An arginine sits on a strand of the target, a head-tail adaptor protein from the Terrabacteria group, bringing a positive charge to a site rich in aromatic rings and leucines.

Target sequence: MGYFTNLLTQRAVLKTVNGSDSDGRPNIIALDEIDCRIEFKHSLTVNSQGQELTSSGRLYTESVVKVDDILEIKDKEFKVINVNPYYPLADSICAVNEVYFA

Starting minibinder, 73 residues: SRPNKFIDMFDSFMGFLFDDGDFDTAAKALGVLAEPLPDDKDKVKKIMRKFLARAKKIPGPDSLIKGFEEALN

In silico complex, binder last:
């Protein structure tokens, strides 16, 4: 049981992406329902290459999420643009992932 | 990683719960903050005092107020 398990009372669908298909669309290799807490709010975030990007919102989840994965929230699809893991100071175990999507 | 970003993130998370009026989840989140979380106890107490002050301005969450007061004492 994780630090945030009882706090993440919302649901989203995580579509795990591995590259692109022949049409240039994301190649979806898995669909999983994830527990999360979602905030729709425009904000600036920074991707792994140091680029500033504008997000449509963020969510918190204990699930593993990678940049370019797709989130389905209320029948709308969003692309993951950044993932920030948070660790308690005395621990190396990830307590929660903060996921920005657009 | 030298600054305790986890506590700052938790401050923001608790703020969202208060803004949404989700005081049941806020009470559970208090348990996370008060239990074996990071060593920066002064920062944790400052955040708890802030949310205690907010909770006292809202009718209804007496159990949440008691929870914050016990965690601070």
């Amino acid at each position: 049981m994780g630090y945030f398990t009882n706090l993440l009372t919302q649901r989203a669908v995580l579509k795990t992406v591995n590259g692109s298909d022949s049409d240039g669309r994301p190649n979806i290799i898995a669909l999983d329902e994830i527990d999360c807490r979602i905030e729709f709010k425009h904000s600036l975030t920074v991707n792994s290459q140091g680029q500033e990007l504008t997000s449509s919102g963020r969510l918190y989840t204990e699930s593993v999420v990678k940049v370019d994965d797709i989130l389905e929230i209320k029948d709308k699809e969003f692309k993951v643009i950044n993932v920030n893991p948070y660790y308690p100071l005395a621990d190396s175990i990830c307590a929660v992932n903060e996921v920005y999507f657009a | 990683s030298r600054p305790n970003k986890f506590i700052d993130m938790f401050d923001s998370f608790m703020g969202f719960l208060f803004d949404d009026g989700d005081f049941d989840t806020a009470a559970k989140a208090l348990g996370v903050l008060a239990e074996p979380l990071p060593d920066d106890k002064d920062k944790v107490k400052k955040i708890m005092r802030k949310f205690l002050a907010r909770a006292k301005k809202i009718p209804g969450p007496d159990s949440l107020i008691k929870g914050f007061e016990e965690a601070l004492n």

That arginine is R37, and it forms salt bridges with the binder's D20 and D22. The binder's first helix lies across the target's F4, Y60 and Y86, while its second covers the target's Y3 and L7. Every structure and effect on binding described here is computed rather than measured. Each trial alters the template, the best design so far.

## Trial 1: F16→I

F16, on the binder's first helix, rests against the target's E39. With isoleucine there, predicted affinity increases greatly, and the variant becomes the template. I16 keeps E39 and adds the target's Y60, while binder F13 and L17 reach target L8 and R37 respectively. The smaller branched side chain probably lets the helix settle better, even though binder D19 ends up near the like-charged E39.

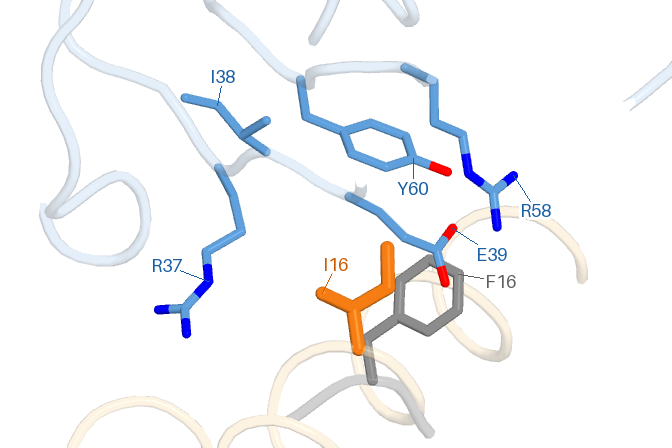
F16→I, with the old side chain gray, the new one orange, and target residues including R37, E39 and Y60 blue. Throughout, dashed lines are the polar contacts of just the one model drawn; the text goes by what most predictions agree on, which may be fewer bonds.

## Trial 2: I16→G

Glycine removes the side chain lying against the target's E39 and Y60. The modelled interaction gets weaker, so I16 stays. G16 makes a backbone hydrogen bond to target R37, but binder D20 and D22 stop packing against that arginine. Position 16 seems to suit an intermediate amount of bulk.

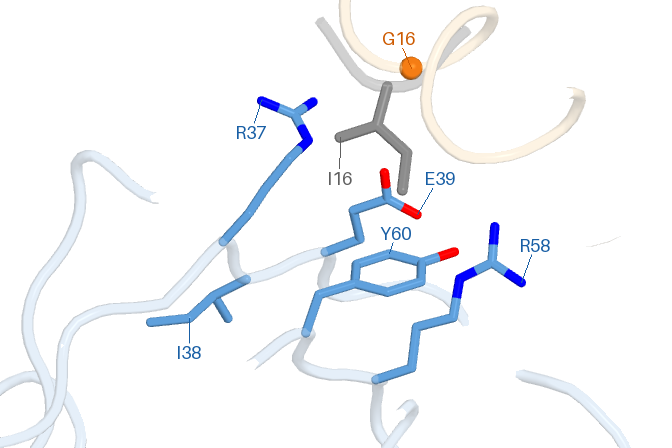
I16→G beside target R37, E39 and Y60.

## Trial 3: F10→L + P36→Y

Binder F10 touches the target's F4, while P36, in the second helix, has no stable contact. The pair is predicted to stabilize the complex and is carried forward. L10 still meets F4, and Y36 grazes target Y3, P88 and L89. Binder I16 also gains target R37, and K28 gains target L7. A better fit at F4 or the tyrosine's reach could be responsible, but neither change is isolated.

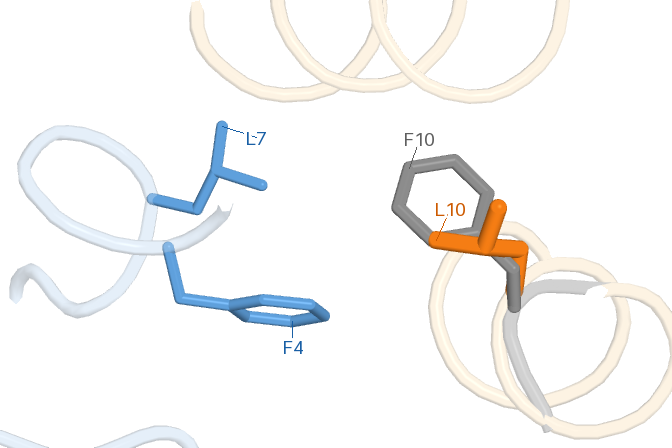
F10→L with target F4 and L7.

## Trial 4: P3→D + L17→A

Binder P3 leans on the target's L89, and L17 on its R37. This variant scores below the template and is set aside. D3 maintains the L89 contact, whereas A17 hardly reaches R37. Uncovering the arginine's aliphatic stem may be the cost, though placing a charge beside a leucine could also contribute.

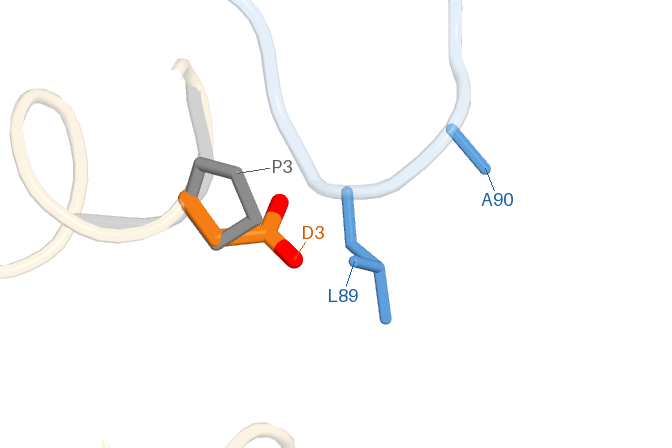
P3→D near target L89 and A90.

## Trial 5: D39→V

D39, at the end of the binder's second helix, only brushes the target's L89. Valine brings a predicted gain and joins the template. It has no persistent target contact, and elsewhere binder F6 trades target A95 for V96. The contacts offer no clear explanation.

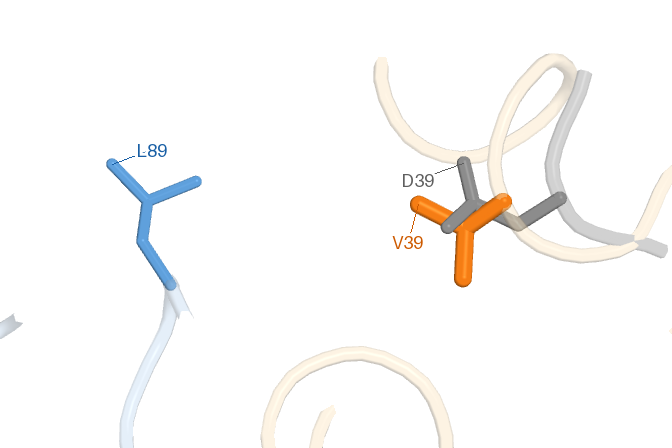
D39→V with target L89.

## Trial 6: S12→E

Binder S12 lies at the edge of contact with the target's R58 and Y60. Predicted affinity is essentially unchanged by glutamate, and the template keeps serine. E12 does form a salt bridge with R58, but the cost of desolvating and ordering the two side chains may cancel its benefit.

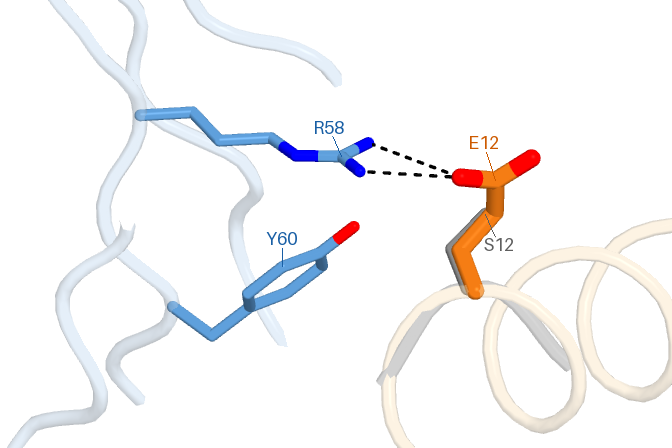
S12→E beside target R58 and Y60.

## Trial 7: A29→P

A29, within the binder's second helix, lightly touches the target's L7. Proline is predicted to destabilize the complex severely and is not kept. P29 sits more firmly against L7 and new hydrogen bonds to the target's backbone appear elsewhere, yet binder F6 and L10 both lose target F4. Proline lacks the amide hydrogen a helix needs, so it probably distorts this one and shifts the neighbouring helix too.

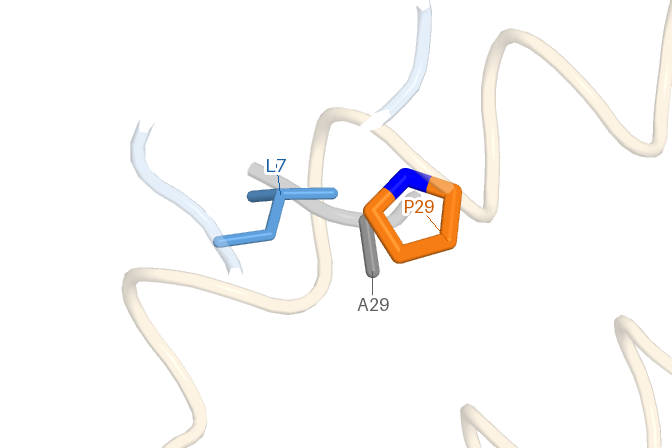
A29→P next to target L7.

## Trial 8: F6→I

The ring of binder F6 nestles among the target's F4, Y86, Y87, P88 and V96. Predicted affinity decreases with isoleucine, and F6 remains. I6 holds only Y86 and P88, and binder R2, P3 and D22 also lose packing. This pocket apparently needs the reach and flat face of a ring.

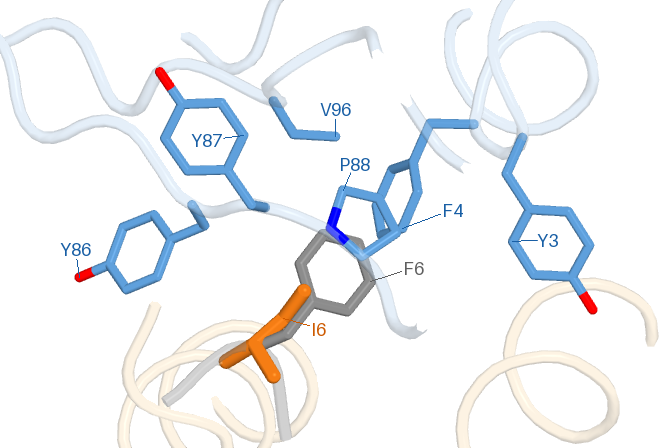
F6→I among target F4, Y86, Y87, P88 and V96.

## Trial 9: R2→P

Binder R2 lies against target Y87 and A90 and hydrogen-bonds to the backbone of A90 and S92. The proline variant scores about level with the template, which stands. P2 retains only a glancing contact with Y87, suggesting that those bonds near the binder's terminus contribute little.

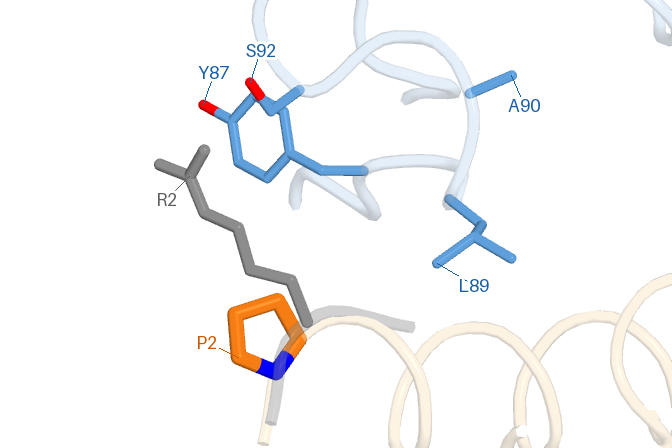
R2→P by target Y87, A90 and S92.

## Trial 10: D22→P + Y36→M

D22, in the loop between the binder's first two helices, forms a salt bridge with target R37. Binder Y36 by now rests on target Y3 and P88 and hydrogen-bonds to the latter's backbone. Replacing both gives a large predicted loss, and neither change is kept. P22 leaves the target, and M36 merely skims target L89. Two separate anchors seem to go at once, so the cost cannot be apportioned.

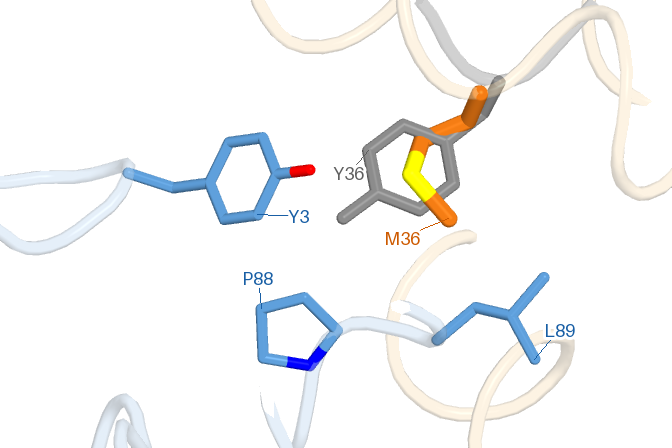
Y36→M with target Y3, P88 and L89.

## Trial 11: M9→I

Binder M9 extends among the target's F4, Y60, Y86 and V96. Isoleucine weakens the modelled interaction, so methionine stays. I9 loses V96 while keeping the aromatic partners, probably because its shorter, branched side chain cannot reach as deep.

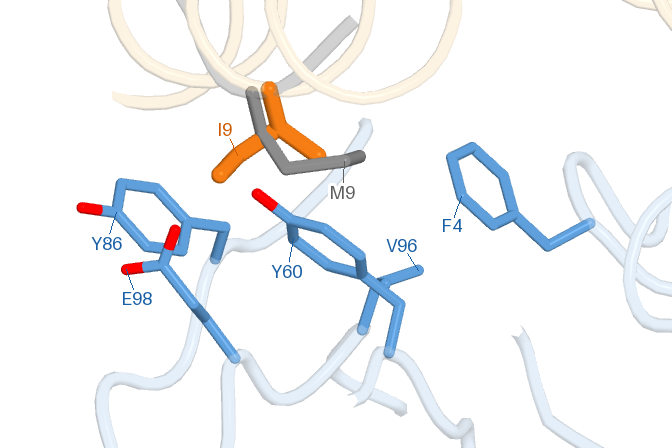
M9→I among target F4, Y60, Y86 and V96.

## Trial 12: R2→N + M9→I

The same change at binder M9 now accompanies replacement of R2, which contacts the target's Y87, A90 and S92. The combination scores below the template and is dropped. N2 just brushes Y87, and I9 touches only target Y60 and Y86. Given the previous trial, isoleucine could account for the loss alone.

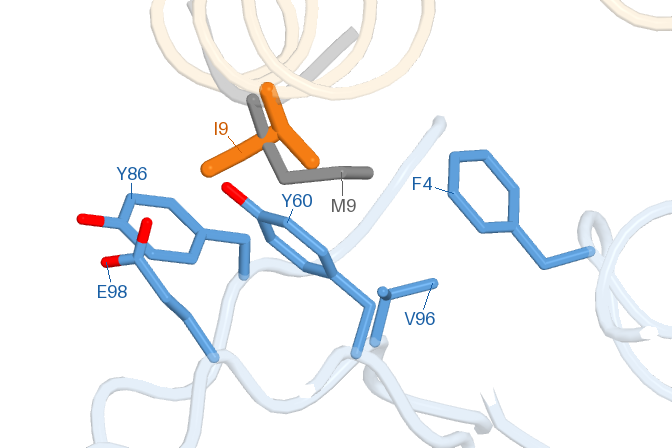
M9→I in the double variant, with target F4, Y60, Y86 and V96.

## Trial 13: F23→Y

F23, on the binder's second helix, makes no lasting contact with the target. Adding a hydroxyl leaves predicted affinity about where it is, and the template is unchanged. Y23 also stays clear of the target, which likely explains the indifference.

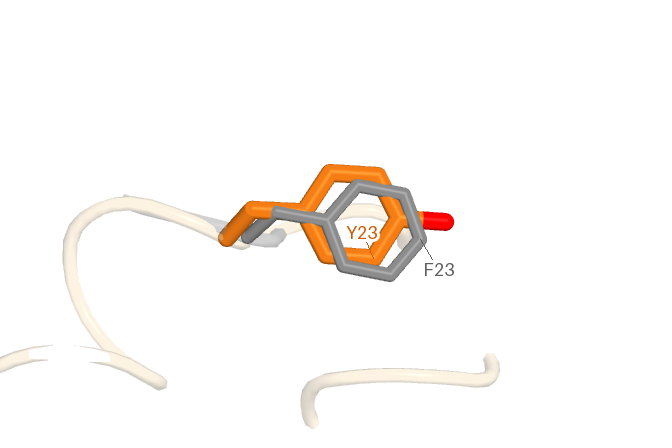
F23→Y, with no target residue near enough to draw.

## Trial 14: D19→E + A29→S

Binder D19 sits near the target's acidic E39, and A29 grazes its L7. Together the changes are predicted to destabilize the complex, and both are discarded. E19 no longer stays near E39, while S29 grazes L7 as before. The contacts do not explain the loss, although serine's polarity and lower helix propensity might.

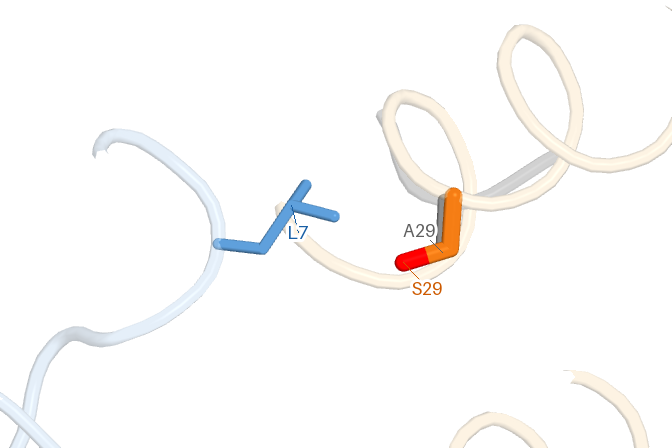
A29→S beside target L7.

## Trial 15: F13→P + E35→H

Binder F13 is surrounded by the target's F4, L7, L8, R37 and Y60, whereas E35 scarcely meets target Y3. Predicted affinity decreases sharply, and the template stands. The variant cannot be placed reliably on the target, so its contacts are unknown. Losing a central ring while putting proline into the helix is the likelier cause, but H35 is not tested separately.

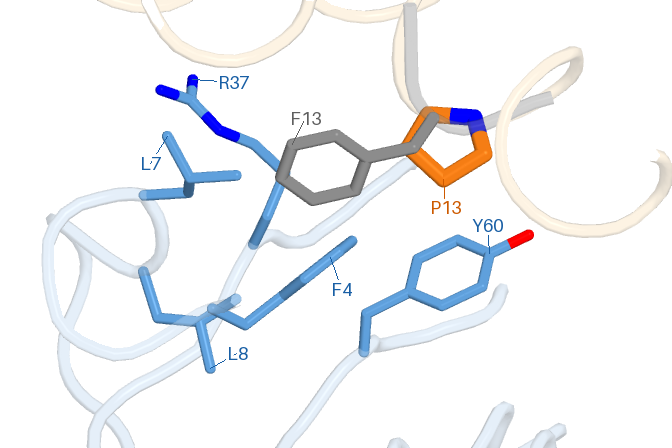
F13→P laid onto the template's pose, with target F4, L7, L8, R37 and Y60.

## Trial 16: M9→L + Y36→P

Binder M9 contacts target F4, Y60, Y86 and V96, and Y36, here returned to its starting proline, contacts target Y3 and P88. The result is a predicted loss, so both originals stay. L9 keeps methionine's partners, but P36 disengages, and binder F6 slides from target Y86 and V96 toward Y3 and A95. This fits a useful role for the tyrosine without showing that leucine is harmless.

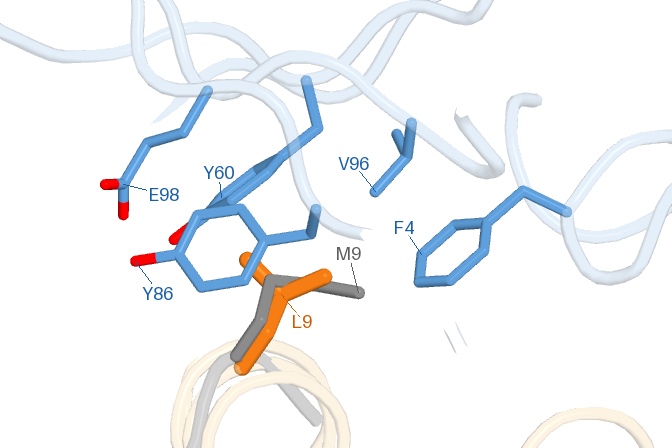
M9→L among target F4, Y60, Y86 and V96.

## Trial 17: R2→E + D40→N

Binder R2 engages the target loop around A90, while D40, in a binder loop, has no regular partner. The modelled interaction is about as strong after both changes, and the template is retained. Neither new residue holds on to the target, again suggesting that R2's contacts are dispensable.

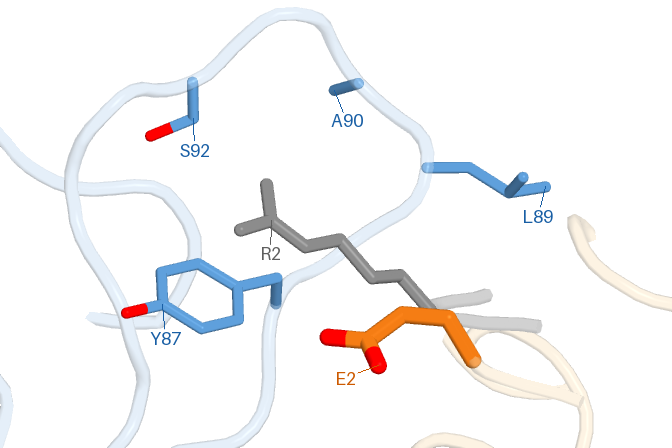
R2→E near target Y87, A90 and S92.

## Trial 18: F13→Y + L17→Q

Binder F13 and L17 both lie against target R37, with F13 also meeting target F4, L7, L8 and Y60. The variant scores far below the template and is set aside. Y13 hydrogen-bonds to the L7 backbone but loses L8. Q17 hydrogen-bonds to R37, while binder D22 loses its salt bridge there. The new polar bonds seem a poor trade for nonpolar packing and an ion pair, though either change could dominate.

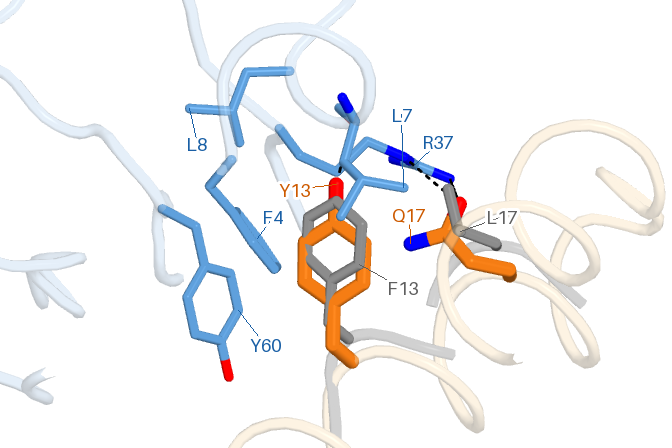
F13→Y + L17→Q with target F4, L7, L8, R37 and Y60.

## Trial 19: K28→E

K28, on the binder's second helix, lies along the target's L7. Reversing its charge brings no appreciable predicted gain or loss, and lysine stays. E28 only skims target N6 and L7, so this contact appears peripheral.

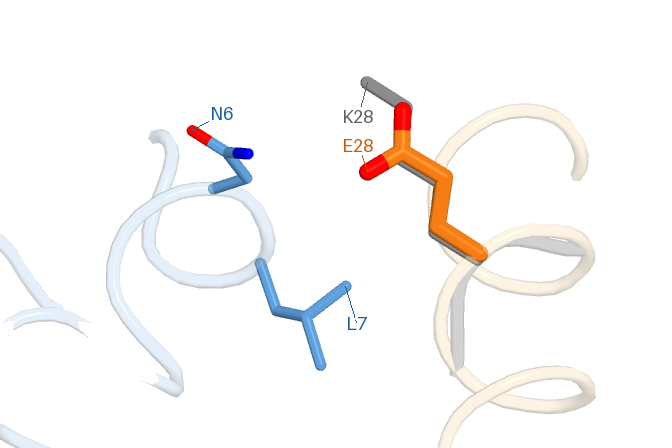
K28→E beside target N6 and L7.

## The resulting design

The best design is the template from trial 5. It carries F10→L + F16→I + P36→Y + D39→V, has a confidently modelled interface, and stands far above the start in predicted affinity.

Final sequence: SRPNKFIDMLDSFMGILFDDGDFDTAAKALGVLAEYLPVDKDKVKKIMRKFLARAKKIPGPDSLIKGFEEALN

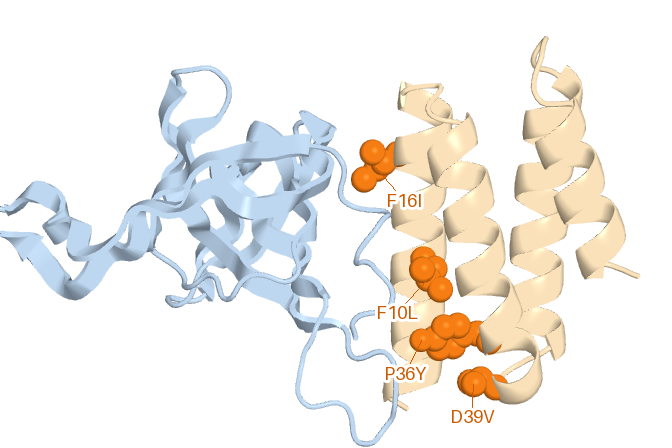
The final complex, with the target pale blue, the binder pale orange, and side chains that differ from the start as orange spheres.

## What the target wants

The predictions favor a nonpolar face on the binder's first helix: phenylalanine at 6 against target Y86 and P88, methionine at 9 reaching target V96, and a medium-sized isoleucine at 16 against target Y60. Each is supported by single changes, as is valine at 39, whose role is unexplained.

Paired changes point less firmly to phenylalanine at 13 in the centre, tyrosine at 36 against target Y3 and P88, and leucine at 10 against target F4. Target R37 appears best served by leucine at 17 along its side and acidic partners at 22 and the untested 20.

Binder positions 2, 12, 23, 28 and 40 tolerate the changes tried. The predictions argue against proline in the middle of the interface helices, against shortening the side chains at 6 and 9 or removing the one at 16, and against trading central nonpolar packing for extra hydrogen bonds.